# Reshaping a minibinder for a nitrite reductase subunit

The target is the small subunit of nitrite reductase (NADH) from Actinoplanes, or possibly one domain of it.

Target sequence: MRPIASVHDIPLGEGRTFAVDGDMIAIFRLRDGSVRATSAVCPHKGGPLADGQIDLKQVICPLHLNAWDLRTGCSLSGQPDVAVYPVSIDDDKIMLGD

Starting binder, 64 residues: MSLKRLEYDLDKIEKGAKGKISKENRKRILELIDYQREEQPKPEHKEAWKKLKERLLEIWKEQD

The two are predicted to dock like this:
């Protein structure tokens, strides 16, 4: 796992997009302080998943309001699954895995 | 977040809600809106989320 950002770059309850080795990765900072990592490209029609609304479990893409489980990447609304990545916080750094 | 920025984001949700959305996913969206409203510290932000919920229910009633 490698550092990609400060946890402070992401407000609680929001997501941000990062370019990591040519992939667009969405990192969400949940209100319980945990982080989740998915592809930033909505599997439905390429909407901006990091701009989606979240709770402690899911993200809803703003384009067509489809939902994905943030832990598993499983679609909750009948769409293809979204890629998820190992992610953690170490010394205020967001650590991203493969 | 400013109220203007929040209202811009909520308008995008309203636009998306005019498409075809299953009844199961409508329920999920409404529950998430309730979650978001509860988490807002400012009364005007809570009101914005409440009004969005009312507009979505109206949109979906008209579609049915």

The target's site spans strands, loops and a little helix. It combines nonpolar Ile54, Ile60, Pro62, Leu65 and Leu76 with polar Gln53 and Gln58 and charged Glu14, Arg16, Arg31, Asp51 and Asp55.

All structures and binding changes here are computed predictions, unconfirmed by measurement. Each variant replaces binder residues in the running best, initially the starting design, and is compared with it.

## Tyrosine in place of Glu39

Problem: Glu39, in the binder's second helix, rests against target Arg31. Is this variant predicted to be a stronger binder, a weaker binder or unchanged?

Solution: A weaker binder, by prediction. Tyrosine still lies against Arg31, but it gives up a negative charge that probably complemented the arginine.

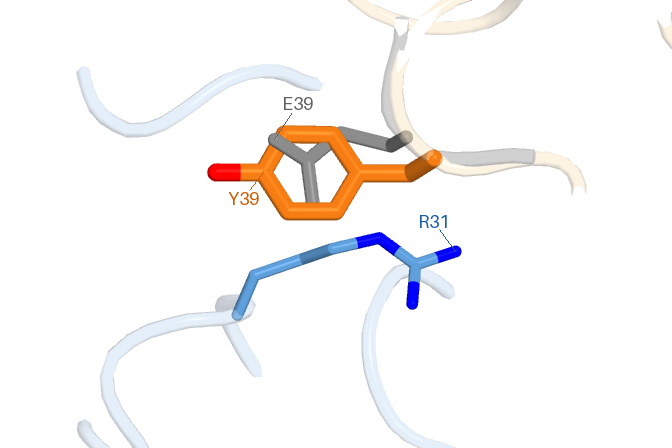
Tyrosine in place of Glu39 beside target Arg31, with the old side chain gray, the new one orange and target residues blue. Dashes in these pictures mark polar contacts in a single prediction; the discussion ignores those that don't recur across predictions.

## Glutamate in place of Ala17, proline of Ile29, methionine of Leu32, histidine of Gln36

Problem: Binder Ala17 grazes target Leu65, which Ile29 contacts more fully. Leu32 nestles against target Gln53, Ile54 and Ile60, while Gln36 hydrogen-bonds to Gln53 and the Ile54 backbone. Is this combination an upgrade?

Solution: No, a large predicted downgrade, with no reliable placement on the target. Proline may disrupt the second helix, though its effect is not isolated.

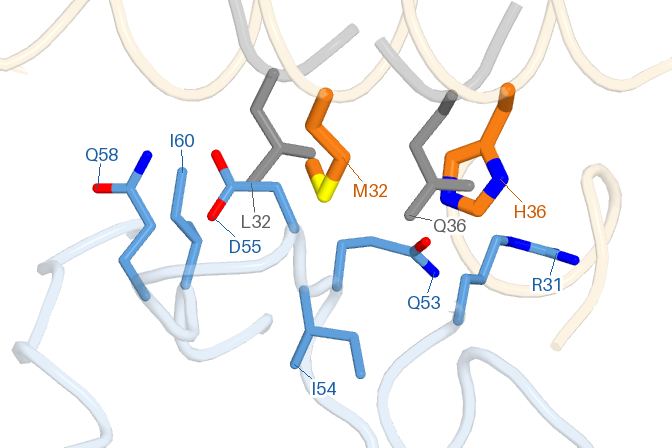
Methionine in place of Leu32 and histidine in place of Gln36, overlaid on the earlier pose near target Gln53, Ile54 and Ile60.

## Phenylalanine in place of Met1, valine of Ile21, glycine of Tyr35, aspartate of Glu39

Problem: Binder Met1 brushes target Glu14. Ile21, Tyr35 and Glu39 meet target Leu65, Asp55 and Arg31, respectively. How would you summarise the binding consequence?

Solution: Greatly reduced predicted binding, and an uncertain complex. Shortening several interface side chains may remove packing, and glycine may loosen the helix.

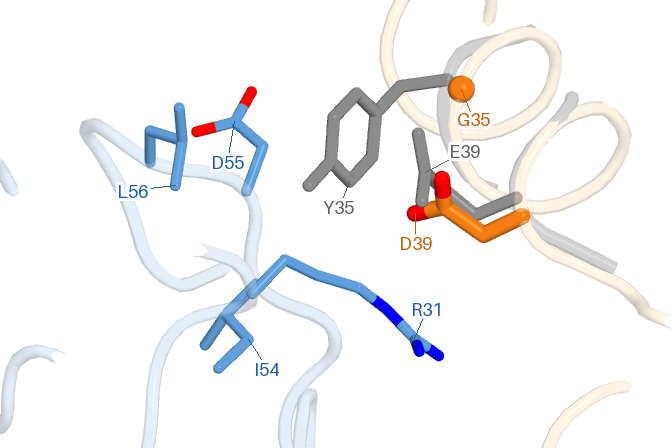
Aspartate in place of Glu39 and glycine in place of Tyr35, near target Arg31 and Asp55.

## Valine in place of Leu32

Problem: Leu32 reaches from the binder's second helix to target Gln53, Ile54 and Ile60. Does valine reduce affinity?

Solution: Yes, predicted affinity falls sharply, and no convincing bound arrangement emerges. Being nonpolar is evidently not enough: valine probably falls short of the target isoleucines, and its branching near the backbone suits helices less well.

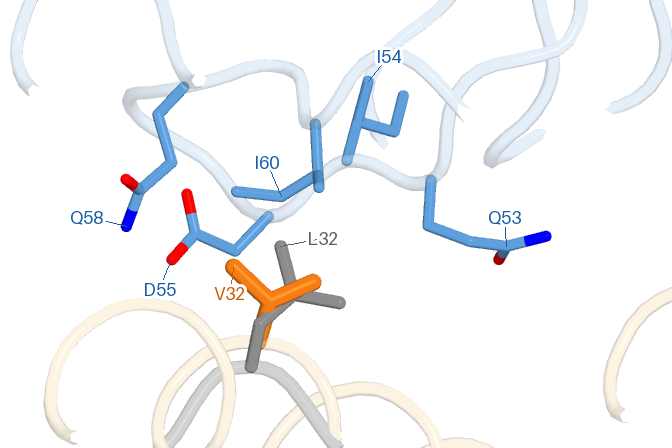
Valine in place of Leu32, near target Gln53, Ile54 and Ile60.

## Tyrosine in place of Trp49

Problem: Trp49, in the binder's third helix, leans on target Gln53. Which bin fits this variant: stronger binder, weaker binder or no change?

Solution: Weaker binder, as modelled. Tyrosine keeps the contact and adds a hydrogen bond to Gln53, while binder Met1 and Ile29 gain packing with target Glu14 and Ile60. These gains do not explain the decline. Perhaps tryptophan's larger ring better supports the binder's fold.

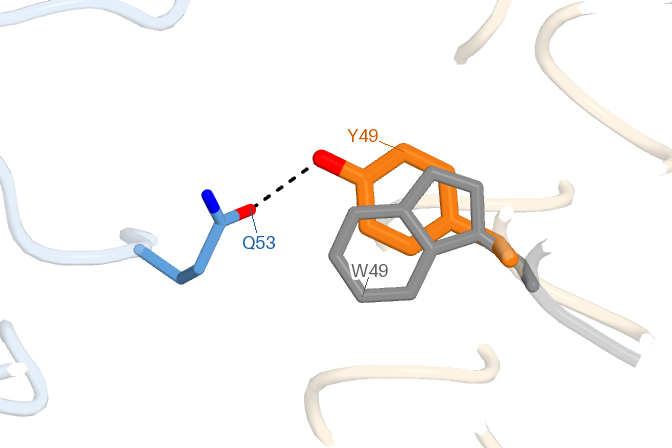
Tyrosine in place of Trp49, beside target Gln53.

## Arginine in place of Met1, glutamate of Lys12, valine of Ile13, methionine of Gln36

Problem: Binder Met1 and Lys12 skim target Glu14 and Pro62, respectively. Ile13 contacts target Gln53 and Leu65, and Gln36 hydrogen-bonds to target Gln53 and Ile54. Is this set an upgrade?

Solution: No, a steep computed downgrade that leaves the docking unresolved. Methionine cannot reproduce glutamine's hydrogen bonds, which is one plausible cause among several.

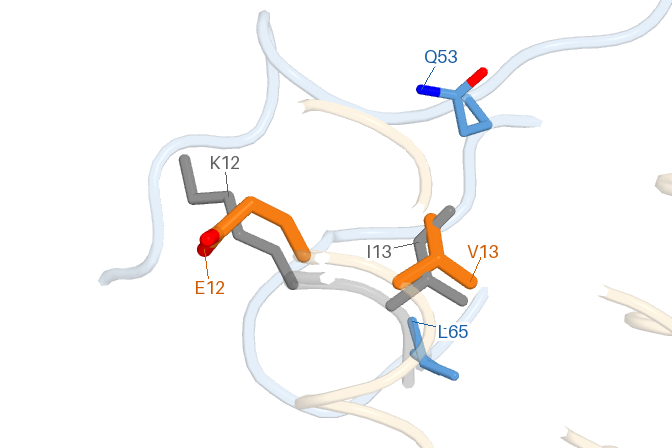
Valine in place of Ile13 and glutamate in place of Lys12, with target Gln53 and Leu65.

## Aspartate in place of Ile13, leucine of Ile29, glutamine of Leu32, methionine of Glu39

Problem: Binder Ile13 and Ile29 both touch target Leu65, Leu32 lies against target Ile54 and Ile60, and Glu39 meets target Arg31. What happens to binding, in brief?

Solution: Predicted binding is much reduced, without a dependable model of the complex. Putting charged or polar groups against nonpolar target residues is likely costly, because they must shed water.

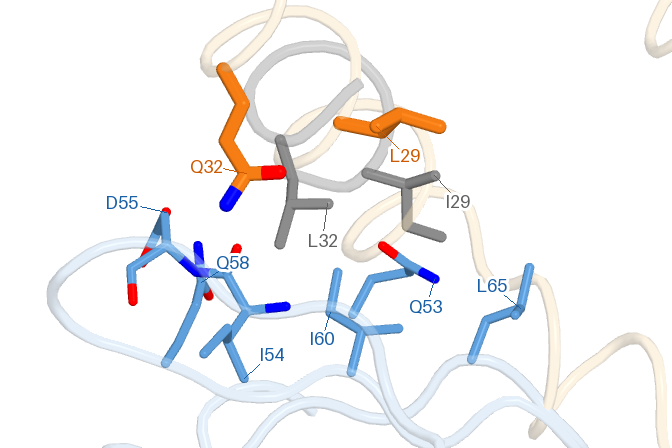
Glutamine in place of Leu32 and leucine in place of Ile29, overlaid on the earlier pose near target Ile54, Ile60 and Leu65.

## Alanine in place of Gly16

Problem: Gly16, in the binder's first helix, only just reaches target Leu63 and Leu65. Does alanine reduce affinity?

Solution: No, predicted affinity increases. Alanine settles against target Leu65. Its methyl group probably fills a small nonpolar gap, and alanine also favors helices more than glycine does. Ala16 is carried forward in the new running best.

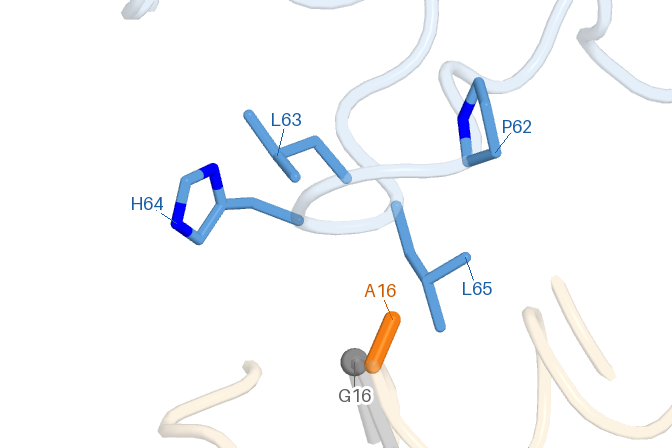
Alanine in place of Gly16, near target Leu63, His64 and Leu65.

## Methionine in place of Ile21, histidine of Asn25, serine of Leu32, tryptophan of Glu39

Problem: Binder Ile21 touches target Leu65, whose backbone hydrogen-bonds to Asn25. Leu32 contacts target Gln53, Ile54 and Ile60, and Glu39 meets target Arg31. Stronger binder, weaker binder or no change?

Solution: A far weaker binder is predicted. Histidine keeps the backbone bond and tryptophan the Arg31 contact, but methionine has no lasting contact and serine merely grazes Gln53 and Ile60. Target Gln53 gains packing from binder Gln36 and loses it from binder Ile13. Diminished nonpolar contact seems the likeliest cause.

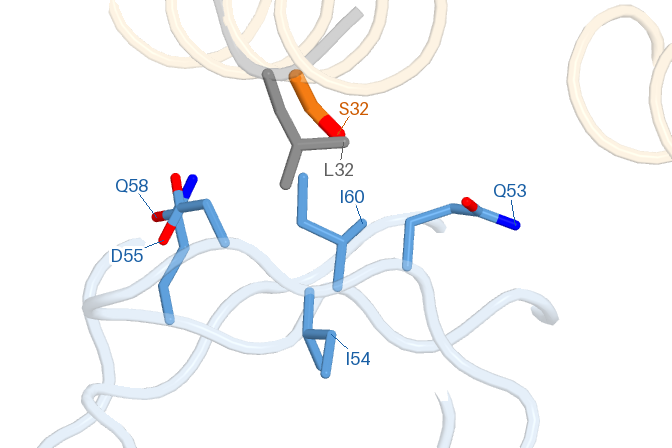
Serine in place of Leu32, near target Gln53, Ile54 and Ile60.

## Threonine in place of Ala16, methionine of Asn25, tyrosine of Leu32, threonine of Trp49

Problem: Binder Ala16 rests on target Leu65, and Asn25 bonds to its backbone. Leu32 and Trp49 share target Gln53, with Leu32 also meeting target Ile54 and Ile60. Is this variant an upgrade?

Solution: No, a major predicted downgrade, with no trustworthy contacts to inspect. Tyrosine may be too bulky and methionine cannot supply the backbone bond, but the individual effects cannot be separated.

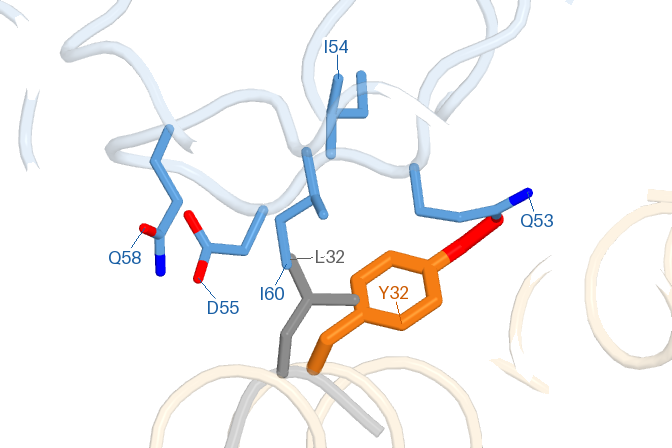
Tyrosine in place of Leu32, near target Gln53, Ile54 and Ile60.

## Methionine in place of both Lys12 and Ile13, tyrosine of Glu39, alanine of Glu62

Problem: Binder Lys12 brushes target Pro62, Ile13 contacts target Gln53 and Leu65, and Glu39 meets target Arg31. Glu62, in the third helix, has no regular target partner. How would you sum up the effect on binding?

Solution: Enhanced predicted binding. Met12 now presses against target Pro62, plausibly a better match for that nonpolar ring than lysine. Met13 and Tyr39 keep their predecessors' partners, and Ala62 stays uninvolved.

Elsewhere, binder Arg5 gains a salt bridge with target Glu14, and binder Tyr8 gains packing and a hydrogen bond with target Asp51, suggesting a better-seated first helix. No single replacement can be credited, and Tyr39 alone was unfavorable earlier. All four join the running best.

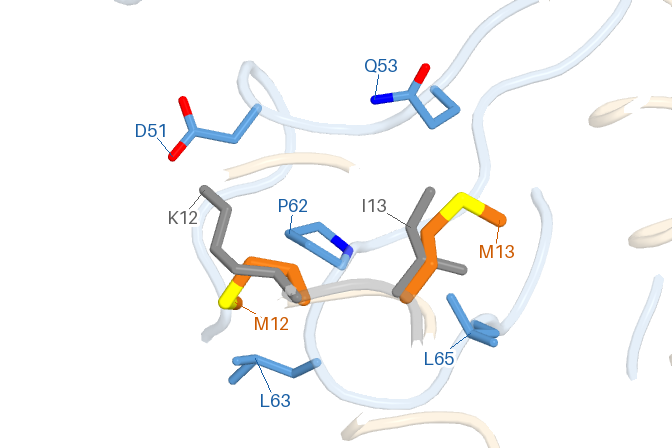
Methionine in place of both Ile13 and Lys12, near target Gln53, Pro62 and Leu65.

## Lysine in place of Arg28

Problem: Arg28, in the binder's second helix, lies along target Gln58 and Leu76, hydrogen-bonding to Gln58 and the Leu76 backbone. Does lysine reduce affinity?

Solution: Yes, computed affinity drops greatly. Lysine loses those bonds and only skims target Gln58, Ile60 and Leu76. Since the charge is unchanged, arginine's reach and flat, hydrogen-bonding tip probably make the difference.

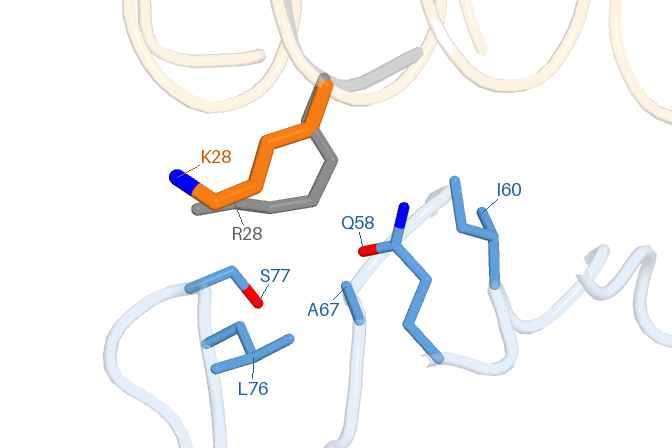
Lysine in place of Arg28, near target Gln58, Ile60 and Leu76.

## Glutamate in place of Asp9

Problem: Asp9, in the binder's first helix, sits against target Gln53 and hydrogen-bonds to it. Does this variant sort as stronger, weaker or unchanged?

Solution: Much weaker, by prediction. Glutamate keeps the bond but loses the packing. Binder Arg5 leaves target Glu14 and Arg16, and binder Tyr8 loses its hydrogen bond to target Asp51. The extra methylene may nudge the first helix out of position.

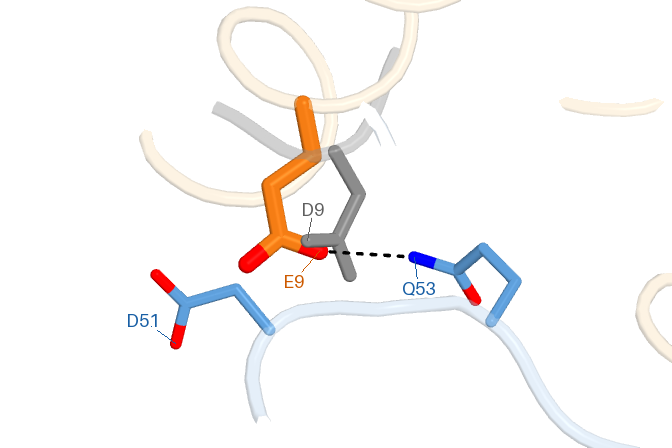
Glutamate in place of Asp9, near target Asp51 and Gln53.

## Leucine in place of Arg5

Problem: Arg5, early in the binder's first helix, forms a salt bridge with target Glu14 but lies near the similarly charged target Arg16. Is leucine an upgrade?

Solution: No, a predicted downgrade. Leucine finds no stable partner, binder Tyr8 disengages from target Asp51, and binder Asp9 loses its hydrogen bond to target Gln53. The salt bridge apparently outweighs the repulsion and may steady neighboring contacts.

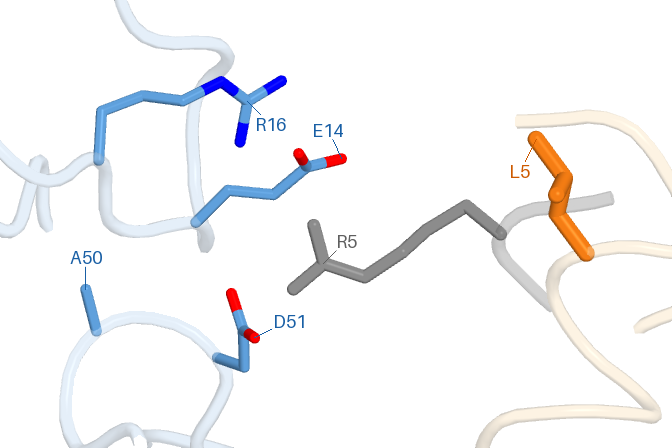
Leucine in place of Arg5, near target Glu14 and Arg16.

## Phenylalanine in place of both Met1 and Tyr8, glutamate of Met12, glutamine of Leu32

Problem: Binder Met1 grazes target Glu14, Tyr8 bonds to target Asp51, Met12 covers target Pro62, and Leu32 meets target Gln53, Ile54 and Ile60. What is the consequence for binding?

Solution: Sharply reduced binding is expected, and the binder's position becomes uncertain. Losing tyrosine's hydroxyl and making nonpolar contact positions polar could both contribute.

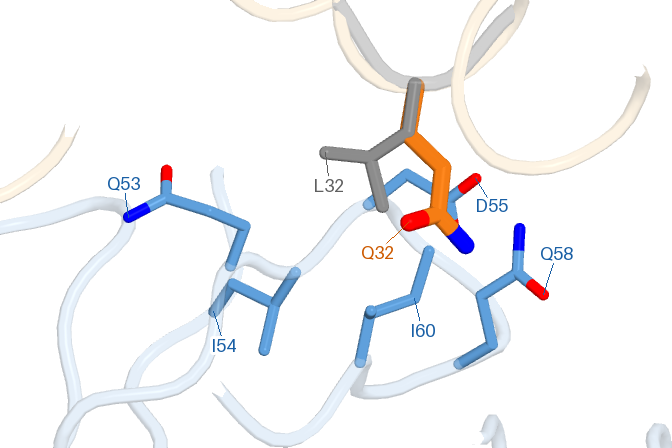
Glutamine in place of Leu32, overlaid on the earlier pose near target Gln53, Ile54 and Ile60.

## Arginine in place of Tyr8, isoleucine of Asp9, threonine of Asn25, aspartate of Tyr35

Problem: Binder Tyr8, Asp9 and Asn25 hydrogen-bond to target Asp51, Gln53 and the Leu65 backbone, respectively. Tyr35 rests against target Arg31 and Asp55. Do these replacements reduce affinity?

Solution: Yes, modelled affinity decreases steeply. Arg8 and Asp35 hold no persistent contact, Thr25 scarcely reaches target Leu65, and Ile9 lies against target Asp51. Binder Arg5 switches its salt bridge from target Glu14 to Asp51, while binder Met1 engages Glu14. Binder Arg28 and Leu32 lose packing with target Leu76 and Ile54, respectively. The new contacts apparently cannot offset such widespread losses.

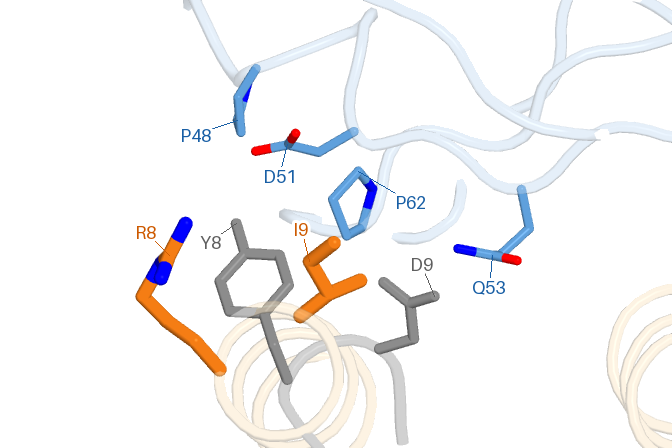
Isoleucine in place of Asp9 and arginine in place of Tyr8, near target Asp51 and Gln53.

## The final design

The overall best carries methionine in place of Lys12 and Ile13, alanine in place of Gly16 and Glu62, and tyrosine in place of Glu39. It is predicted to bind far better than the starting design, with a confidently modelled interface.

Final sequence: MSLKRLEYDLDMMEKAAKGKISKENRKRILELIDYQREYQPKPEHKEAWKKLKERLLEIWKAQD

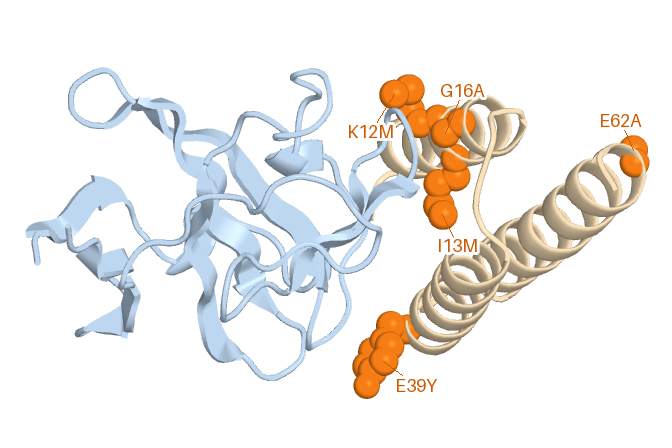
The final complex, with the target pale blue, the binder pale orange and side chains that differ from the start as orange spheres.

## What this target wants from a binder

The predictions favor closely fitted nonpolar side chains: binder Met13, Ala16, Ile21 and Ile29 around target Leu65, Met12 on target Pro62, and Leu32 against target Ile54 and Ile60. Of these, only Ala16 and Leu32 are supported by single replacements.

They also favor polar groups of suitable reach: binder Arg28 for target Gln58 and the Leu76 backbone, Asp9 for target Gln53, and Arg5 for target Glu14. Hydrogen bonds from binder Tyr8, Asn25 and Gln36 complete the network, though none is tested alone. Binder Trp49 supplies a large ring beside target Gln53.

The predictions argue against shortening binder Leu32, making the nonpolar contacts polar and, less certainly, putting proline or glycine in the second helix. Even replacements that preserve charge are disfavored at binder Asp9 and Arg28, where length and shape appear to matter too.